Our starting design was a nanobody that sat with all three of its CDR loops against a helix-turn-helix transcriptional regulator from Bacteroidota.

The target sequence: MMKTKVRFENEKLQYSAILMKALAHPLRLKILEFIDLQGVINVNKIYNTLKIEQSVTSQHLKLLRMAGVVKARKEGKFMHYQIDYTILERAERAVNNFLNK

The starting nanobody: EVKLVESGGGLVQPGGSLRLSCAASGFTFSLYEMAWYRQTPGKQRDLVADITPTGDTDYGDSVKGRFTISRDNTKNTVYLQMNSLKPEDTAVYYCTAESPESIDNLNPGPSWGQGTQVTVSS

Modelled complex:
């Protein structure tokens, strides 16, 4: 199980693609905007306020969590979510570097 | 192909500890969500703990505070440290890996190991 420089660099590129795909959806951006305004918020408030079906909301939040954009904690009956701003800054920096030729 | 091999199960007295390991190969380990599930006979598999590629963790209510999931991306291994074991923790424990392609909603579900038995009995 040996790592190479090509495999190592490929992993960073693969993660960057995963991160960009997670952010490239209008509904996920709406969810992130809402969480950003609230800080730490339970999933129930997200789908009720945004008028999104519970299962669809949970699916999108899972995708965001898998990419590292949000963190999840179960507190009592409901999952709570908050943004990992370090990850968002990484995404923003990558886009800015690409566009700032 | 995804390959997951669990180890570290065994017989332990109540209050004891075990550390499970899951050696992974056949995929880019650092990019996958890893998890542990457990199953007792006649019951469905329950999520014990999961850990995302970036290190975010979550736990089932019955194990929170007693179990700790961790991963070592340099060794392609995920661990479950189980402390303060109780008879109700007796189960087959399964390691799982879930593809990052679930972001594209194309994921056929997680891959599963064959399991390791944990028995907590006085």
């Amino acid at each position: 199980m040996m790592k190479t420089k090509v495999r190592f660099e490929n992993e960073k590129l693969q993660y960057s693609a995963i991160l960009m795909k997670a952010l490239a959806h209008p509904l996920r951006l709406k969810i992130l905007e809402f969480i950003d305004l609230q800080g730490v918020i339970n999933v129930n408030k997200i789908y009720n306020t945004l008028k999104i079906e519970q299962s669809v909301t949970s699916q999108h939040l899972k995708l965001l969590r898998m990419a590292g954009v949000v963190k999840a904690r179960k507190e009592g009956k409901f999952m709570h979510y908050q943004i990992d701003y370090t990850i968002l800054e990484r995404a923003e920096r990558a886009v800015n570097n690409f566009l700032n030729k | 192909e995804v390959k997951l091999v669990e180890s570290g199960g065994g017989l332990v007295q109540p209050g004891g500890s075990l550390r499970l390991s899951c050696a992974a190969s056949g995929f880019t380990f650092s990019l996958y969500e890893m998890a542990w599930y457990r199953q007792t006979p006649g019951k469905q598999r329950d999520l014990v703990a999961d850990i995302t590629p970036t290190g975010d963790t979550d736990y089932g209510d019955s194990v929170k505070g007693r179990f700790t999931i961790s991963r070592d991306n340099t060794k392609n291994t995920v661990y479950l440290q189980m402390n303060s074991l109780k008879p109700e923790d007796t189960a087959v424990y399964y390691c799982t890996a879930e593809s990052p392609e679930s972001i594209d909603n194309l994921n056929p579900g997680p891959s599963w190991g064959q399991g390791t038995q944990v028995t907590v009995s006085s």

Every structure and binding effect here was computed, not measured. Numbering runs sequentially along each chain, not by an antibody scheme, and all mutations were in the binder.

In CDR1, Leu31 lay against the target's helical Gln14, Tyr15 and Ile18. The binder's Glu33, Asp50 and Asp56 all formed salt bridges with target Arg65. In CDR3, Glu98 paired with target Lys62 and Asp104 with target Lys21, while framework Asp61 reached Lys74 on a target strand. This design was our first running best.

We begin in CDR2, with Asp56Trp and Asp58Trp together. Between this variant and the running best, the better predicted binder was the running best, by far. Asp56 had held target Arg65, Lys71 and Ala72, whereas Asp58 only grazed the surface. The variant could not be placed reliably. Lost charge or added bulk may have been responsible, at either position.

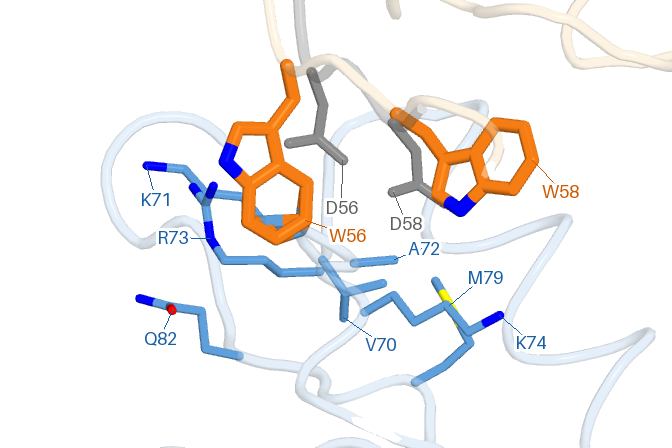
Asp56Trp and Asp58Trp, with old side chains gray, new ones orange, and target residues including Lys71, Lys74 and Met79 blue. In every panel, a dashed line is a polar contact in that particular model; a bond that most other predictions lack is treated as absent in the text.

With Glu33Gln, in CDR1, the modelled interaction was favoured. Glutamine gave up the salt bridge to target Arg65 but still rested on target Met66. With the binder's Asp50 and Asp56 already at that arginine, another negative charge perhaps cost more than it returned. This variant became the running best.

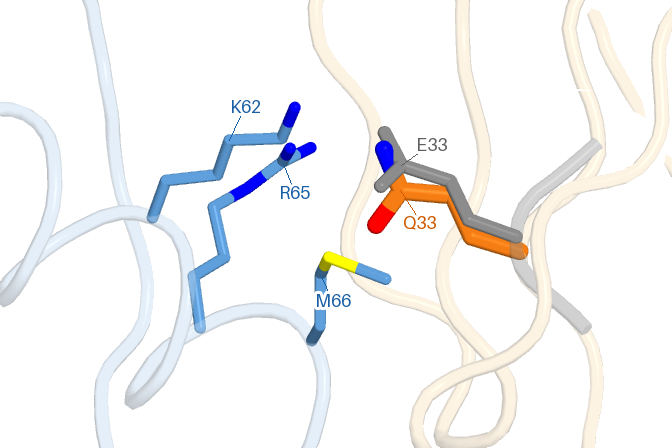
Glu33Gln beside target Lys62, Arg65 and Met66.

When Thr57Glu was made in CDR2, predicted binding was comparable. Threonine had only brushed target Arg65, Ala72 and Arg73, and glutamate stayed just as peripheral, forming no salt bridge. Thr57 was kept.

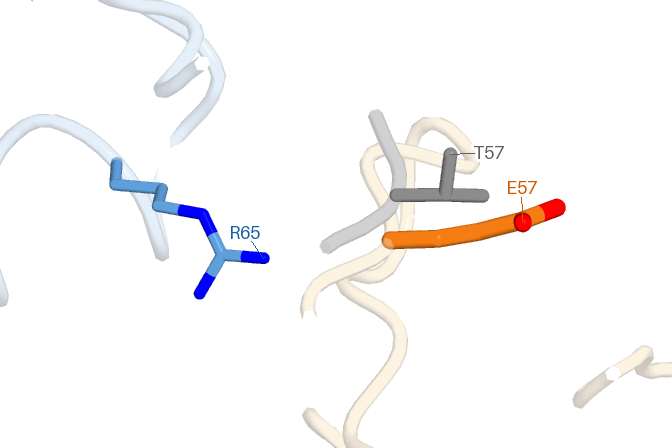
Thr57Glu with target Arg65.

Between the Glu101Lys variant and the running best, neither was predicted to bind better. This CDR3 position had no lasting contact with the target in either form, which may explain why reversing its charge was tolerated. Glu101 stayed.

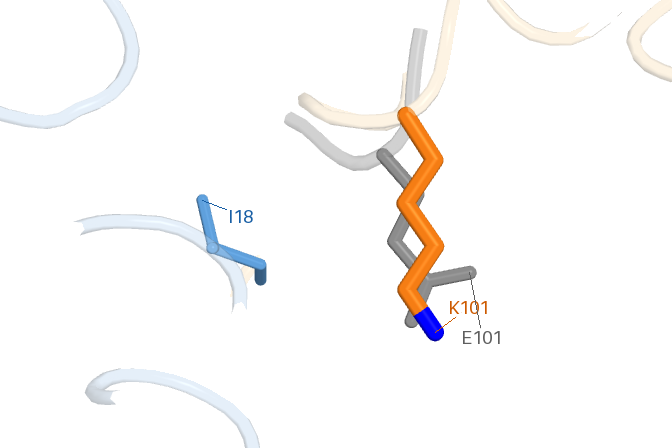
Glu101Lys with target Ile18.

Under Gln33Leu, the computed interaction was essentially unaffected. Leucine leaned on target Met66 as glutamine had, and a new hydrogen bond from binder Thr28 to target Gln14 brought no clear advantage. The running best kept its glutamine.

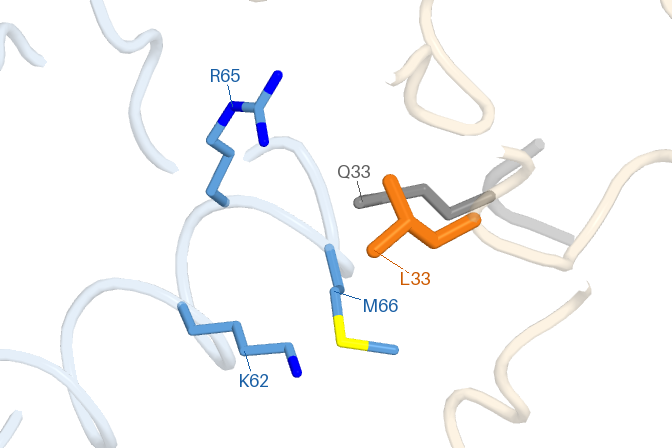
Gln33Leu near target Lys62, Arg65 and Met66.

With Thr52Trp and Asp56Phe made together, binding was expected to be far poorer. Thr52 had rested against target Arg65, and Asp56 in the running best formed salt bridges with target Arg65 and Arg73. No dependable arrangement emerged for the variant. The rings may have crowded this charged patch, though we cannot separate their effects.

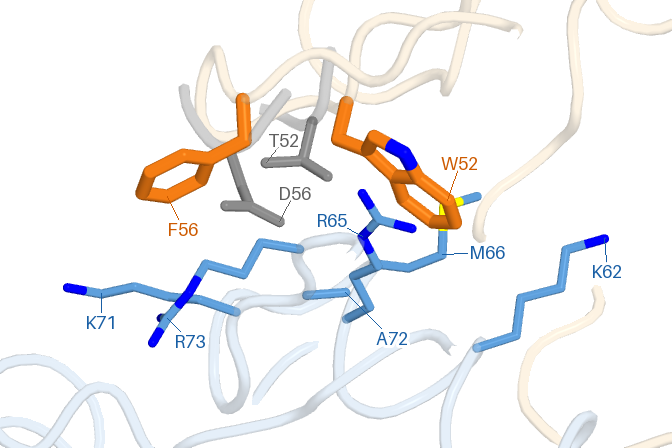
Thr52Trp and Asp56Phe among target residues including Arg65, Lys71 and Arg73.

Set against the Thr52Asp variant, the running best was much the better predicted binder. Threonine's contact with target Arg65 gave way to a complex too uncertain to interpret. An acid beside an arginine sounds attractive, but here it plausibly repelled the binder's own Asp50 and Asp56.

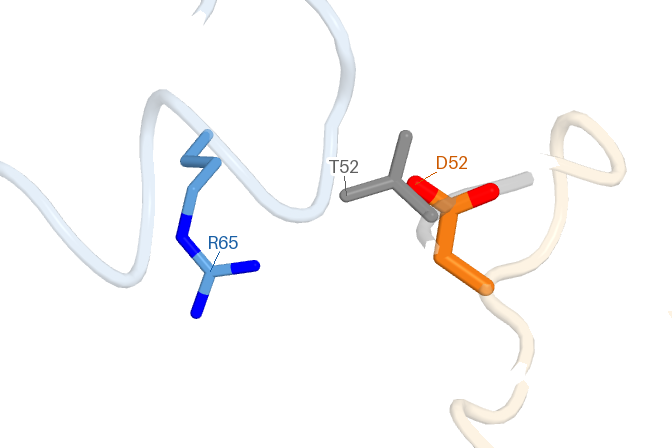
Thr52Asp beside target Arg65.

Gln33Met left the modelled interaction about the same and was not adopted. Methionine, too, lay against target Met66. So glutamine, leucine and methionine all served alike, suggesting that the earlier gain came from removing the charge at position 33.

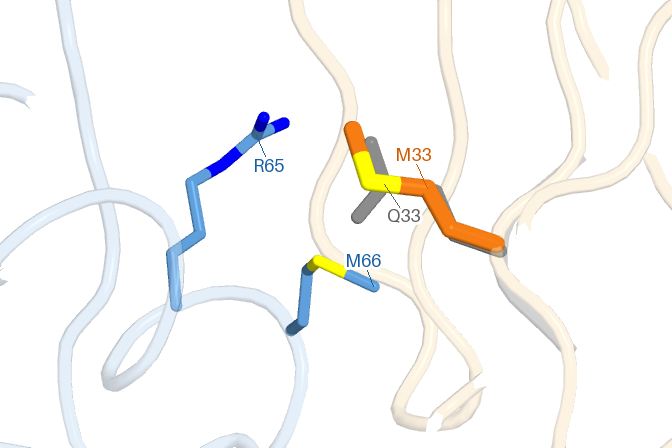
Gln33Met with target Arg65 and Met66.

When Asp56Tyr was made alone, predicted binding was poorer. Tyrosine still touched target Lys71 and found a hydrogen bond to target Asp84, but lost the salt bridges and the hydrogen bond to the backbone of target Ala72. Binder Leu31 also parted from target Glu11. A neutral ring apparently could not replace the carboxylate.

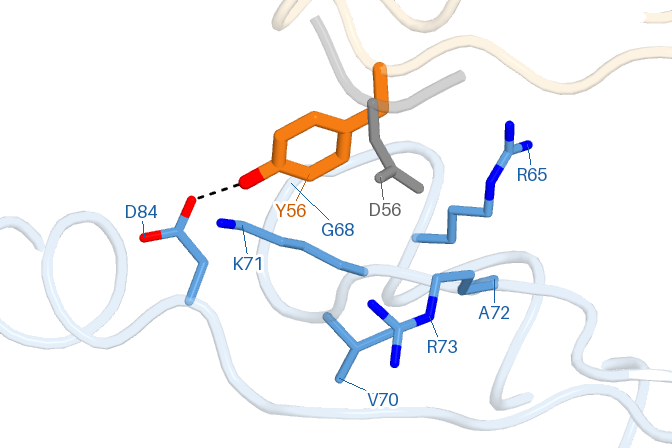
Asp56Tyr among target residues including Arg65, Lys71, Ala72 and Asp84.

Of the running best and the Pro53Leu variant, the better predicted binder was the variant. Proline in CDR2 had scarcely reached target Met66, whereas leucine settled against target Tyr15 and Ala67, and binder Thr28 gained a hydrogen bond to target Gln14. The longer nonpolar side chain probably covered hydrophobic surface that proline left open. Leu53 was carried forward with Gln33.

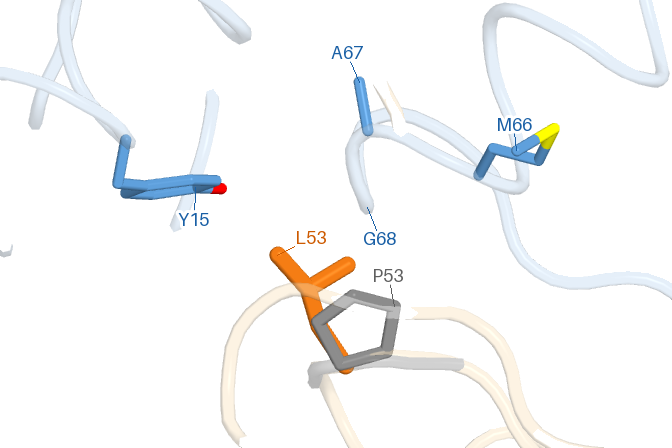
Pro53Leu with target Tyr15, Met66, Ala67 and Gly68.

Under Ser30Gly, in CDR1, the computed interaction was largely unchanged. Serine's hydrogen bond to target Glu11 dwindled to a glancing contact, so that bond seemed to contribute little, as is common where water can compete. Ser30 remained.

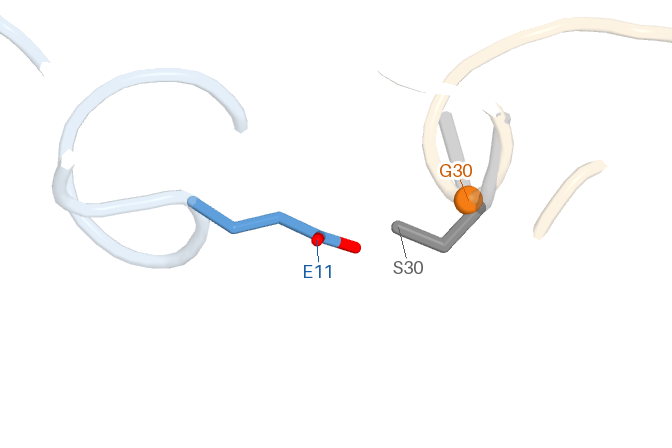
Ser30Gly beside target Glu11.

With Thr52Val and Asp56Ala combined, binding was expected to be poorer. Valine kept contact with target Arg65 and added Met66, but alanine lost aspartate's hold altogether. Among other shifts, binder Glu101 paired with target Lys21, and binder Lys64 released the backbone of target Lys74. Losing Asp56 was a plausible cause, although this pair did not isolate it.

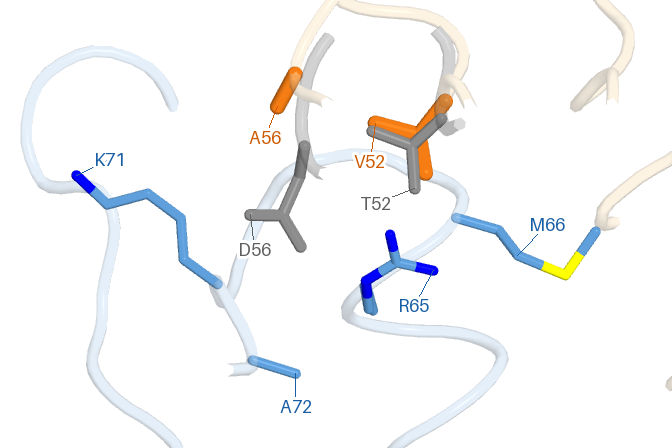
Thr52Val and Asp56Ala with target Arg65, Met66, Lys71 and Ala72.

Between the Asp56Glu variant and the running best, the prediction went to the running best. Glutamate preserved the salt bridge to target Arg65 and the contacts with target Lys71 and Ala72. Yet the backbone hydrogen bond to that arginine disappeared, as did the bond from binder Lys64 to target Lys74. Length, it seemed, mattered as well as charge.

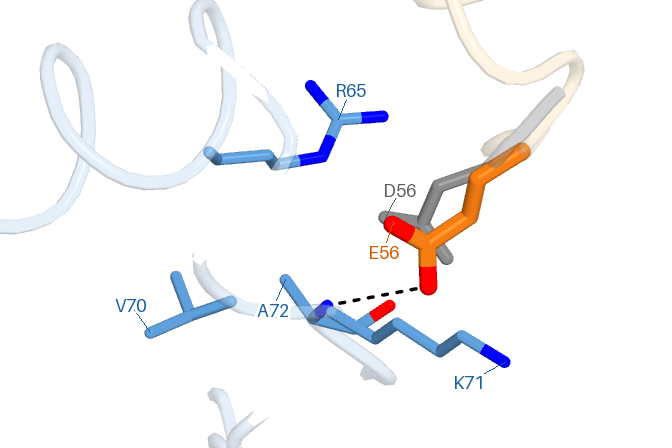
Asp56Glu with target Arg65, Val70, Lys71 and Ala72.

With Ile103Val and Leu106Gly together in CDR3, the modelled interaction was favoured. Isoleucine had touched target Lys21, Ala22 and Leu63. Valine lay against target Lys62, Leu63 and Met66, with a backbone hydrogen bond to target Gln59. Position 106 made no persistent contact before or after.

Contacts shifted elsewhere too: binder Leu53 traded target Ala67 for Ile18 and gained a backbone hydrogen bond with target Met66, while binder Thr28 lost its bond to target Gln14. A smaller side chain and a flexible glycine may have let the loop reseat, but neither mutation can take sole credit. Both joined the running best.

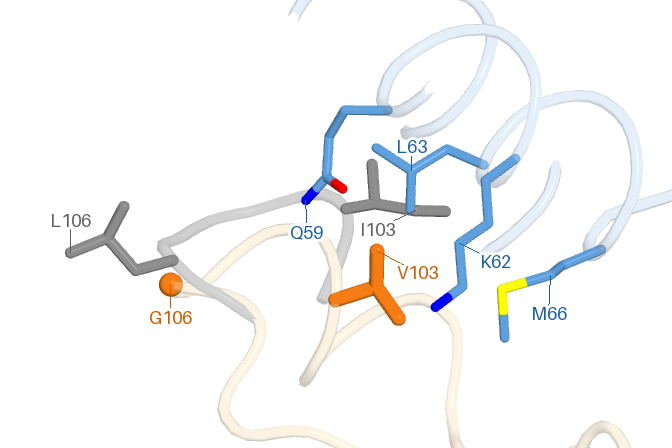
Ile103Val and Leu106Gly, with the old binder laid onto the new pose, near target Gln59, Lys62, Leu63 and Met66.

When Leu53Asp was made, predicted binding was far poorer. Leucine had nestled against target Tyr15 and Ile18, and the variant had no trustworthy placement. Pressing a charge onto that nonpolar surface probably meant shedding water with nothing in return.

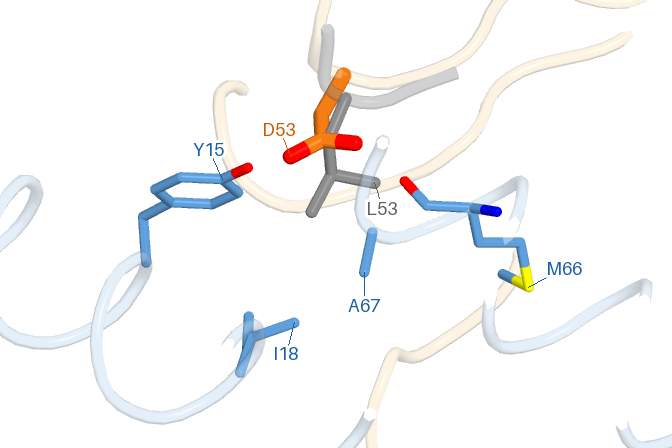
Leu53Asp, laid onto the earlier design's pose, with target Tyr15, Ile18, Met66 and Ala67.

Compared with the Leu53Ile variant, the running best was the better predicted binder. Isoleucine touched target Tyr15, Met66 and Ala67, but lost Ile18 and the backbone hydrogen bond, and binder Thr52 came away from target Met66. Branching closer to the backbone may have spoiled the fit.

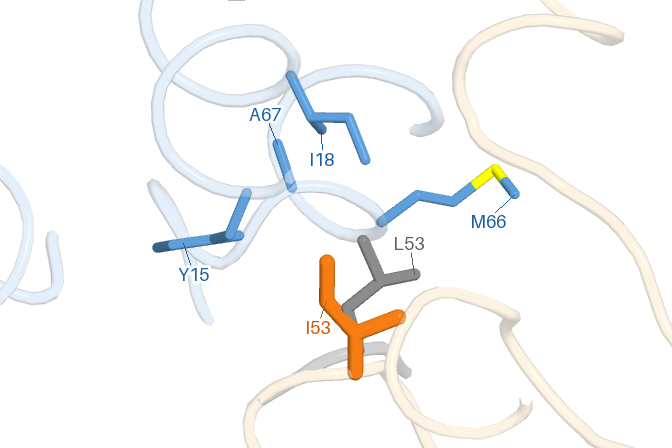
Leu53Ile with target Tyr15, Ile18, Met66 and Ala67.

Under Glu98Leu, the computed interaction was strongly disfavoured. Leucine still lay on target Met66 but could not form the salt bridge to target Lys62. Binder Leu53 also lost its backbone hydrogen bond and its contact with target Ile18. New contacts elsewhere did not compensate, suggesting that the charge pair helped position the wider interface.

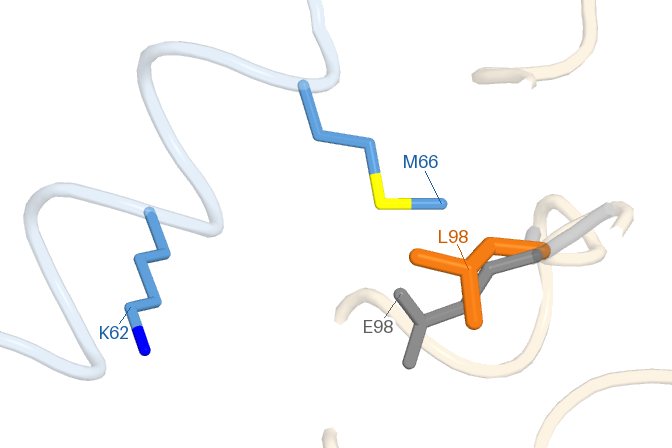
Glu98Leu beside target Lys62 and Met66.

The best design overall therefore carried Glu33Gln, Pro53Leu, Ile103Val and Leu106Gly. It was predicted to bind far better than the start, with a confidently modelled interface.

Its sequence: EVKLVESGGGLVQPGGSLRLSCAASGFTFSLYQMAWYRQTPGKQRDLVADITLTGDTDYGDSVKGRFTISRDNTKNTVYLQMNSLKPEDTAVYYCTAESPESVDNGNPGPSWGQGTQVTVSS

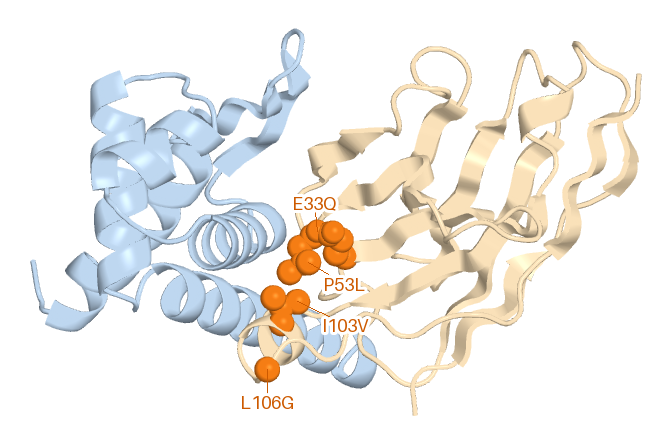
The whole final complex, with the target pale blue, the binder pale orange, and side chains that differ from the start as orange spheres.

So what did this target want from a binder? The predictions favoured precisely placed acids: a short aspartate at binder position 56, sharing target Arg65 with binder Asp50, and glutamate at 98, facing target Lys62. They favoured leucine at 53, joining binder Leu31 against target Tyr15 and Ile18, and an uncharged side chain at 33 against target Met66. In CDR3 they preferred valine at 103 with glycine at 106, tested only as a pair. Binder positions 30, 57 and 101 tolerated the mutations tried.

By the same predictions, the things to avoid were extra acid near target Arg65 at binder positions 33 or 52, where a small neutral threonine served well at the latter; aromatic rings or even a longer acid at 56; proline, aspartate or isoleucine at 53; and trading the charge at 98 for hydrophobic contact alone.